# Side-chain swaps in a minibinder against ribosomal RNA small subunit methyltransferase G

A binding site that mixes nonpolar side chains with hydroxyl, amide and charged groups poses a chemical problem: a partner must bury the first kind without stranding the others. The helical surface addressed here, on ribosomal RNA small subunit methyltransferase G from Alphaproteobacteria, is such a site. Nothing was measured: all structures and effects on binding are a model's predictions.

Target sequence, possibly a single domain: MISEADVKRILLQKFKFDALQIKKLDNYVKNLLNFNKKHNLIAKSTEKLVWDRHILDSAQLIKFIDLKNCTGIADLGSGGGLPGIILALFYQNYNFHVKLYEKSPLKSTFLLNISKQLGLNCKIICGDVNYQKIDSNHVVSRAFRKLPQILDISRENCVRKHKIIVMKGKNAQEEINNTSQMKNYEYRLENSITENSSKIIIMEKRKIL

Starting 72-residue binder: GRRRRRREDEEEEEEEEEEEEEEGSEDELLEELLLILELLLKAFKNSDDKEEILKFMFKVIKFYLEEALRRQ

A model of the two together, with the target as the first chain:
């Protein structure tokens, strides 16, 4: 497991977070863990590993954002804000928004409160994503839904061409193989840099000529 | 629902539980709403866009009132 100090070093040196952003992450983690005492935003067993299992795990998605062409990032089922808050914090000074989709009013309120407390330039969309319009060209999710449901949202609710980045566990390829809609998508699998053996599925809809 | 089939059955069941486990008693709804209002007051104090916070607050209050009536 990667220690908090080593995670912060990686964020500063490899992912180019600055010192103010690290300070904001400290504040986020404190608020997350305090809220988690009663409201289960993350698994209790991961609380002592939060920097590795949640913060670095979220930040690694930065490598898959096509920043040159990014017009927005949508985080589906954001929950406690993972990965969405981490991305919003990193991209605070860029000319696009990170939008956090969460249907739970309590979780959405936590996200709103922390975003204002930290001065983040993100938007919280409270409600069932099936009734929302998604205008971002990057769509990310962690622990949200199975691939068939995510691909339904991509087809029905996304209004522009978009890249989908989904964080999955060790069974990602099996889930892909069992999802017939994947035949309409080009995809690749990446290994997570965290030690939890996670996979990351990066996909775009195939062009039809 | 197939039983004890292994972890795949558990993953599907966990996803369903995440969508359905939020239904509680009226006392739990009130406690949750009070916490939300406390958090929104903090957000209101820290926001440059106070109208955004108020709109969010009314949306949430409406949600909880409708849910409380539904559970009667």
């Amino acid at each position: 497991m990667i220690s908090e100090a080593d995670v912060k070093r990686i964020l500063l040196q490899k992912f180019k977070f600055d010192a103010l952003q690290i300070k904001k992450l400290d504040n986020y983690v404190k608020n997350l863990l305090n809220f988690n005492k009663k409201h289960n935003l993350i698994a209790k067993s991961t609380e002592k590993l939060v920097w590795d299992r949640h913060i670095l795990d979220s930040a690694q998605l930065i490598k898959f954002i096509d920043l040159k062409n990014c017009t927005g990032i949508a985080d589906l089922g954001s929950g406690g804000g993972l990965p969405g808050i981490i991305l919003a914090l990193f991209y605070q000074n860029y000319n696009f928004h990170v939008k956090l989709y969460e249907k739970s009013p309590l979780k959405s309120t936590f996200l709103l409160n922390i975003s204002k407390q930290l001065g983040l330039n993100c938007k919280i969309i409270c409600g069932d994503v099936n009734y929302q319009k998604i205008d971002s060209n990057h769509v990310v999710s962690r622990a949200f839904r199975k691939l068939p449901q995510i691909l339904d949202i991509s087809r029905e609710n996304c209004v522009r061409k978009h890249k989908i980045i989904v964080m999955k566990g060790k069974n990602a390829q099996e889930e892909i193989n069992n999802t017939s809609q994947m035949k309409n998508y080009e995809y690749r699998l990446e290994n997570s840099i965290t030690e939890n053996s996670s996979k990351i599925i990066i996909m775009e809809k195939r062009k039809i000529l | 629902g197939r039983r004890r089939r292994r972890r795949e059955d558990e993953e599907e069941e966990e996803e369903e539980e995440e969508e359905e486990e939020e239904e509680g008693s009226e006392d739990e709804l009130l406690e949750e709403l009070l916490l939300i209002l406390e958090l929104l007051l903090k957000a209101f104090k820290n926001s440059d866009d106070k109208e955004e916070i108020l709109k969010f607050m009314f949306k949430v209050i409406k949600f909880y009132l409708e849910e409380a009536l539904r559970r009667q």

Initially, binder helix 2 lies against target F35, H39, P105, L106, T109 and N113. Helix 3 covers target P105, S108, T109, L112 and C126, and binder E52 forms a salt bridge with target K116. In each round a script makes swaps in the incumbent, the best design so far. Swaps always refer to binder residues.

## Round 1: E32D/I36V

E32D/I36V may render the binder more potent than the starting design, and the variant becomes the incumbent. Both swaps shorten helix 2 side chains. E32 rests against target L106, whereas D32 only grazes L106 and H39. V36 keeps target L106 and T109 but gives up P105. The binder resettles, bringing its A43 to target L112 and its F56 to target I124. Less bulk may let the helices seat better, though neither swap is tested alone.

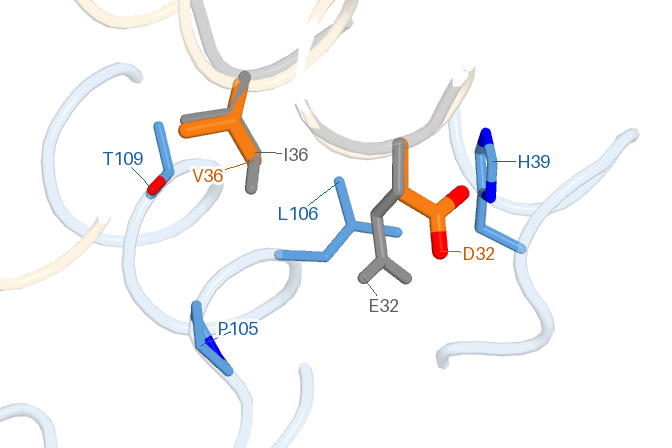
I36V and E32D near target H39, P105, L106 and T109, with old side chains gray, new ones orange and target residues blue. Here and below, any dashes link polar atoms that lie close in one sampled model; only those that persist from model to model count as bonds in the text.

## Round 2: E18R/Y64W

E18R/Y64W is likely a large setback for binding. In helix 1, E18 skims target K103, F144 and Q149, while R18 finds no lasting partner. W64 in helix 3 meets target P105, as the tyrosine does, so the larger ring adds no new partner. Binder L39, A43 and N46 lose target N113, L112 and K116, respectively. This loosening of helix 2 may explain the result, but cannot be assigned to either swap.

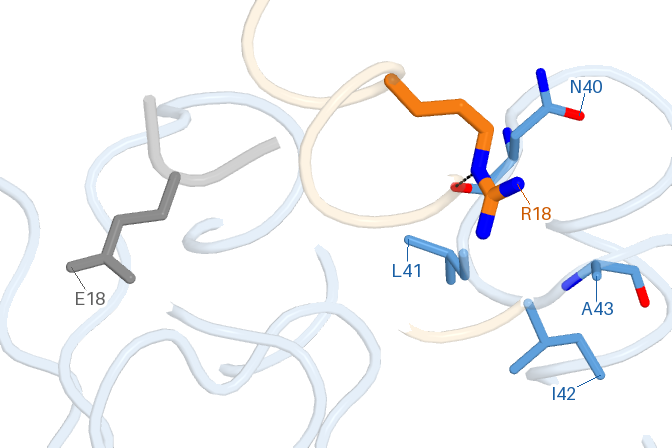
E18R, with the old binder laid onto the new pose and target N40, L41, I42 and A43 drawn.

## Round 3: E18K/L39A/A43S

For the E18K/L39A/A43S variant, we'd expect binding to be far weaker than the incumbent's. The model cannot place this binder reliably, so its contacts are unknown. L39A removes most of a side chain that touches target F35, T109 and N113, and A43S puts a hydroxyl where a methyl meets target L112. Either could undermine helix 2, and the charge reversal at position 18 may also contribute.

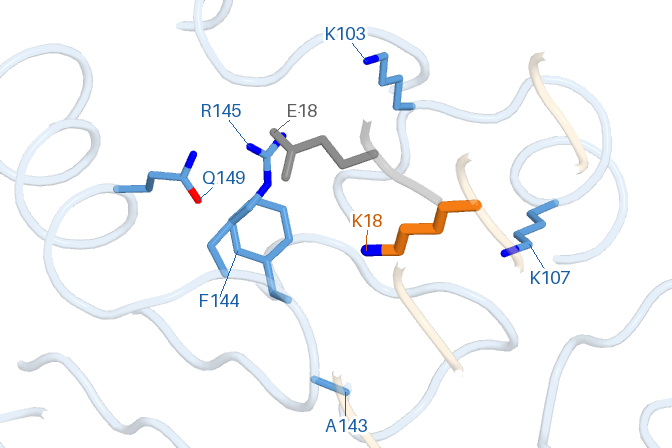
E18K, with the variant laid onto the earlier design's pose near target K103, K107, F144, R145 and Q149.

## Round 4: R4P/A43L/E52D

R4P/A43L/E52D may leave the binder less potent than the incumbent. Position 4 has no stable contact either way. L43 extends beyond target L112 to N113 and K116, but binder L35 loses target F35 and H39, suggesting that the added bulk displaces helix 2. D52, a methylene shorter than glutamate, loses the salt bridge to target K116, although binder D49 forms one instead.

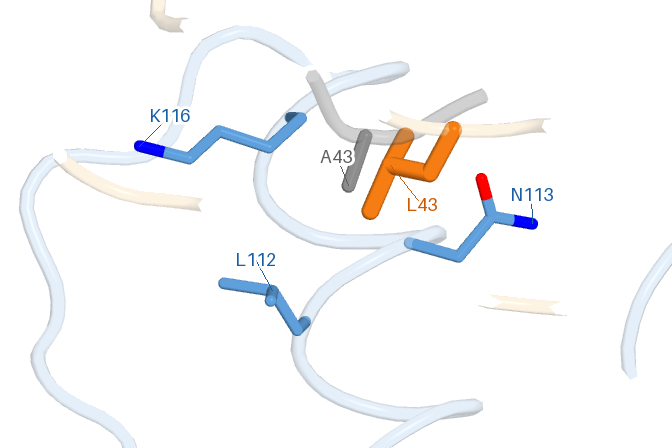
A43L beside target L112, N113 and K116.

## Round 5: S47V/F56Y

S47V/F56Y is likely a major step backward. Loop residue 47 touches target K116 as either serine or valine. In helix 3, Y56 hydrogen-bonds to target T109, including its backbone, but loses the phenylalanine's contact with I124. Binder A43, N46 and V60 also part from target L112, K116 and P105. The longer side chain may gain its hydrogen bonds at the expense of the surrounding fit, though S47V could share the blame.

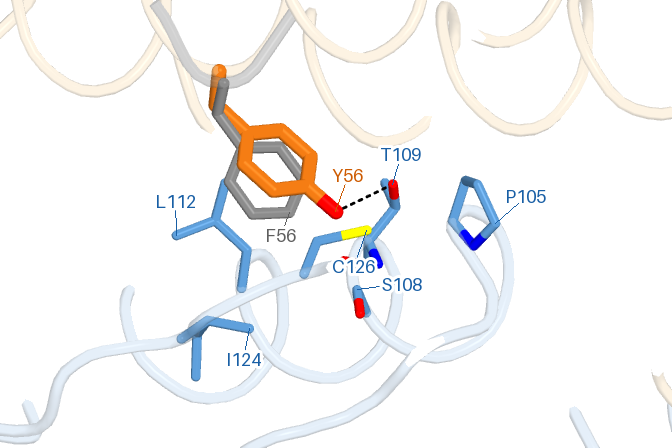
F56Y among target P105, S108, T109, L112, I124 and C126.

## Round 6: E11P/L39M

With E11P/L39M, we'd expect weaker binding than the incumbent's. The flexible M39 keeps target F35 and T109 and adds L106 and F110, but loses N113. Binder L35 leaves target F35 and H39, and binder A43 leaves target L112. P11 makes only glancing contact with target A43, and proline may distort helix 1, so the methionine's own effect is unclear.

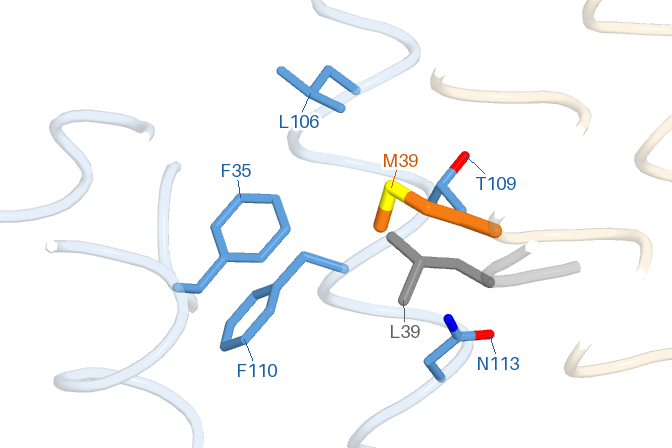
L39M with target F35, L106, T109, F110 and N113.

## Round 7: E17G/E52R

E17G/E52R may make the binder far less potent than the incumbent. No trustworthy bound arrangement emerges. E52R replaces the salt-bridge partner of target K116 with a like charge, a plausible cause. E17 has no persistent target contact, but glycine there could destabilize helix 1.

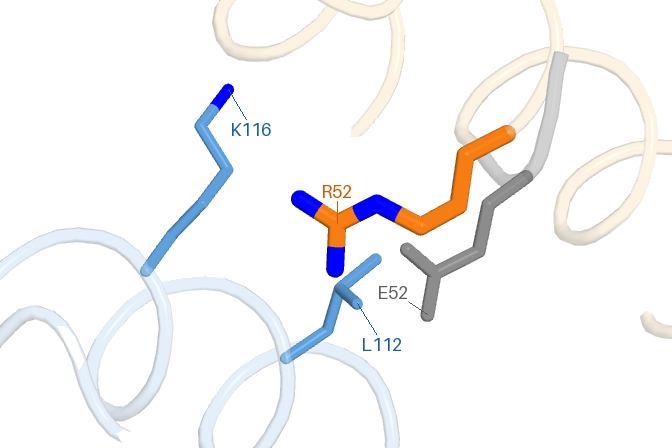
E52R near target L112 and K116.

## Round 8: E13R/A43S

E13R/A43S is likely a severe setback. Unlike the glutamate it replaces, R13 in helix 1 engages the target: it pairs with D57, touches R142 and hydrogen-bonds to T194, while approaching the like-charged R53. S43 hydrogen-bonds to target N113 but gives up L112. Binder L35 loses target F35 and H39, and binder V36 loses target T109. The new polar contacts apparently do not repay the lost helix 2 packing.

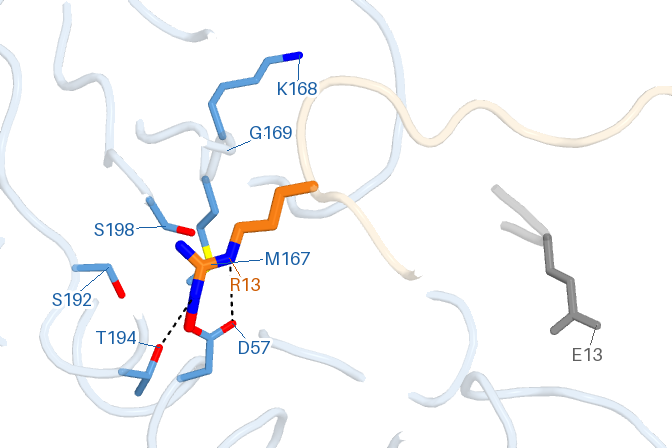
E13R, with the old binder laid onto the new pose and target D57, K168, S192 and T194 among the residues drawn.

## Round 9: R7E/E18Q/K42F

For R7E/E18Q/K42F, we'd expect binding to fall far below the incumbent's. Position 7 stays free of the target, Q18 merely brushes target R145, and the ring of F42 in helix 2 only skirts target N113 and Q117. Binder L39, A43 and N46 lose their contacts with target N113, L112 and K116 as the binder moves. The swapped residues' faint contacts do not explain so large a change.

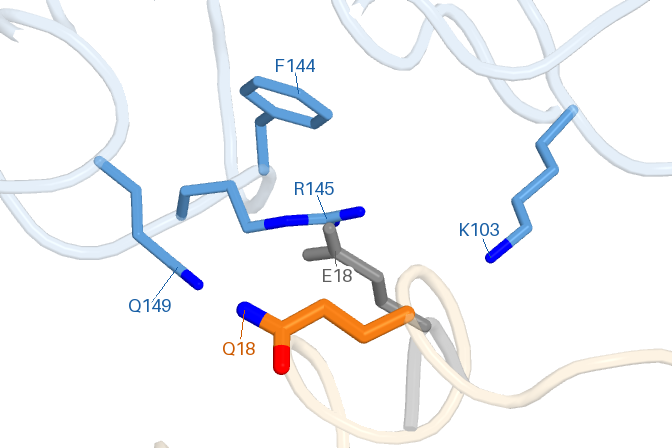
E18Q near target K103, F144, R145 and Q149.

## Round 10: E8R/S47M

E8R/S47M may render the binder much less potent than the incumbent. Helix 1 position 8, previously unengaged, now forms a salt bridge with target D57, lies against M167, K168 and S198, and makes hydrogen bonds nearby. M47 keeps target K116, and binder D49 pairs with that lysine. However, binder L35, L39 and A43 lose target F35, N113 and L112. As in round 8, a helix 1 arginine may draw the binder away from its helix 2 seat.

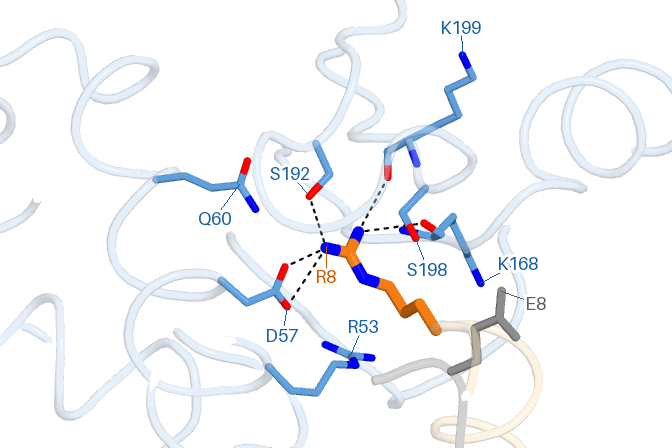
E8R, with the old binder laid onto the new pose and target R53, D57, K168, S192 and S198 among the residues drawn.

## Round 11: R4Y/A43I

R4Y/A43I is likely a setback. Y4, like R4, holds no contact. The branched I43 touches target L112 and N113, while binder L35, L39 and N46 lose target F35, N113 and K116. Together with round 4, this suggests that position 43 has little room for more than a methyl group.

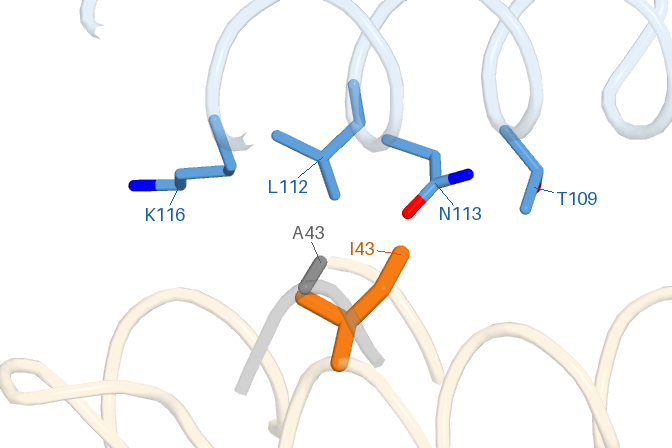
A43I beside target T109, L112, N113 and K116.

## Round 12: E18M/F56H

For the E18M/F56H variant, we'd expect binding to be stronger than the incumbent's, and both swaps are carried forward. M18 drops the glutamate's marginal contacts. H56 stays against target S108, T109 and L112 and hydrogen-bonds to T109, while releasing I124 and C126. Binder K59 now leans on target C126, and binder A43 leaves target L112. Tyrosine also hydrogen-bonds to T109 in round 5, so that bond alone is no explanation. The smaller imidazole may supply it with less crowding, though E18M may contribute too.

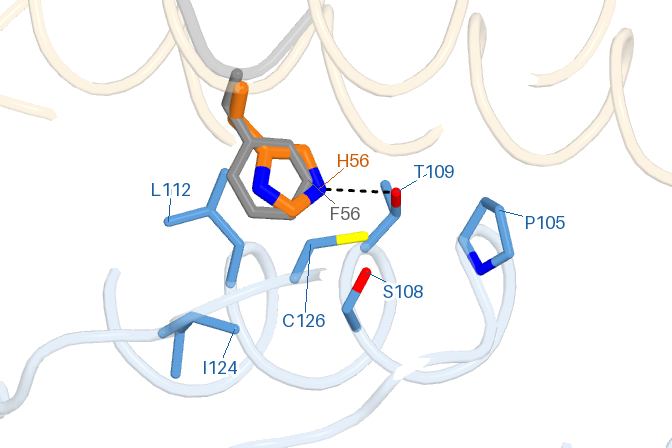
F56H among target P105, S108, T109, L112, I124 and C126.

## Round 13: E14Y/F63Y

E14Y/F63Y may leave the binder about as potent as the incumbent, which is retained. Y14 gives helix 1 a contact with target K168 that E14 lacks. Y63 in helix 3 meets target P105 just as phenylalanine does, so the proline seems to accept either ring.

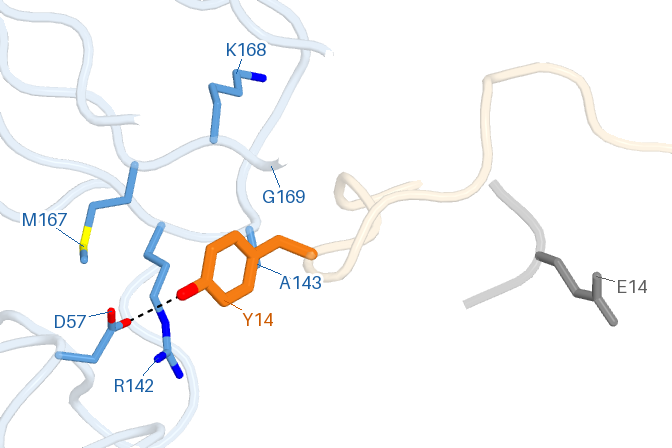
E14Y, with the old binder laid onto the new pose and target D57, R142, M167, K168 and G169 among the residues drawn.

## Round 14: R5V/E14Y/L39M

R5V/E14Y/L39M is likely a step backward. Neither V5 nor, this time, Y14 maintains a target contact. M39 again gains target F110 and loses N113. Binder A43 also loses N113, including its backbone hydrogen bond, and binder L35 loses target F35. As in round 6, reaching F110 does not appear to offset losses along helix 2.

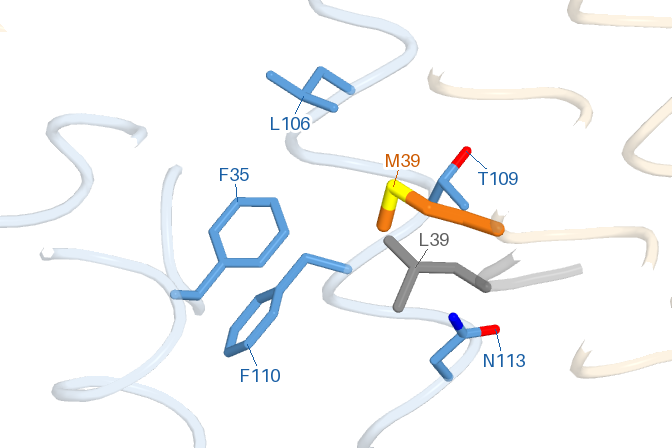
L39M with target F35, L106, T109, F110 and N113.

## Round 15: E19T/L39M/L40Y

With E19T/L39M/L40Y, we'd expect tighter binding than the incumbent's, and all three swaps are kept. Loop residue 19 sheds a faint contact with target K107. M39 now reaches target F110 while retaining F35, T109 and N113. L40 only touches target T109, whereas Y40 also hydrogen-bonds to it and extends to L112. Binder H56 gains a hydrogen bond to target S108, and binder A43 and N46 gain target K116 and Q117. Binder A43 loses target N113, and binder I53 loses target K116. Since L39M appears in two poorer variants, Y40 is a plausible source of the gain, but no variant isolates it.

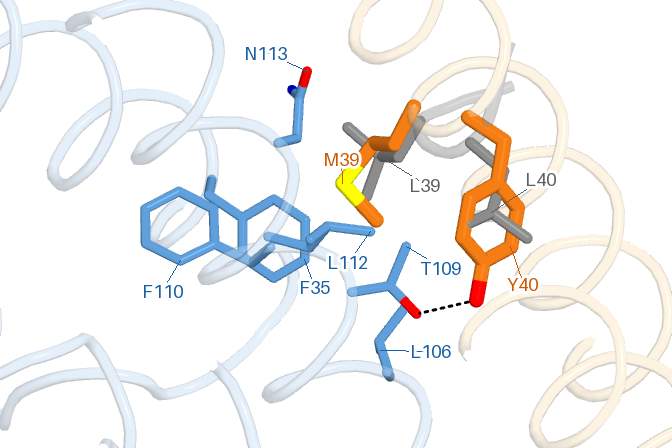
L39M and L40Y against target F35, L106, T109, F110, L112 and N113.

## The final design and what the target favors

The best design overall is that of round 15, carrying E18M/E19T/E32D/I36V/L39M/L40Y/F56H. It is predicted to bind far better than the starting design, with a confidently modelled interface.

Final sequence: GRRRRRREDEEEEEEEEMTEEEEGSEDELLEDLLLVLEMYLKAFKNSDDKEEILKHMFKVIKFYLEEALRRQ

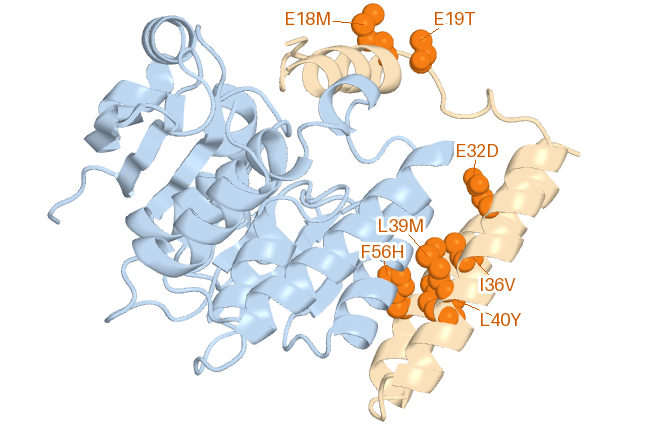
The final complex, with the target pale blue, the binder pale orange and side chains that differ from the start as orange spheres.

The predictions favor an interface carried by binder helices 2 and 3. Nonpolar L35, V36 and M39 cover the target patch around F35, L106 and F110, though methionine accompanies a gain only alongside E19T/L40Y. Binder V60 and aromatic rings at 63 and 64 cover target P105. Where the target's S108 and T109 hydroxyls adjoin L112, the favored side chains both pack and hydrogen-bond: tyrosine at 40 and the compact histidine at 56. Binder E52 supplies the counter-charge for target K116, and binder K59 hydrogen-bonds to the backbone of target C126. At the periphery, binder E10 pairs with target K168 and hydrogen-bonds to the backbone of K146.

Although every swap was tested in combination, the predictions favor keeping alanine at 43, serine at 47 and glutamate at 52. They argue against truncating position 39, placing tyrosine at 56, or adding helix 1 contacts at the expense of helix 2 packing.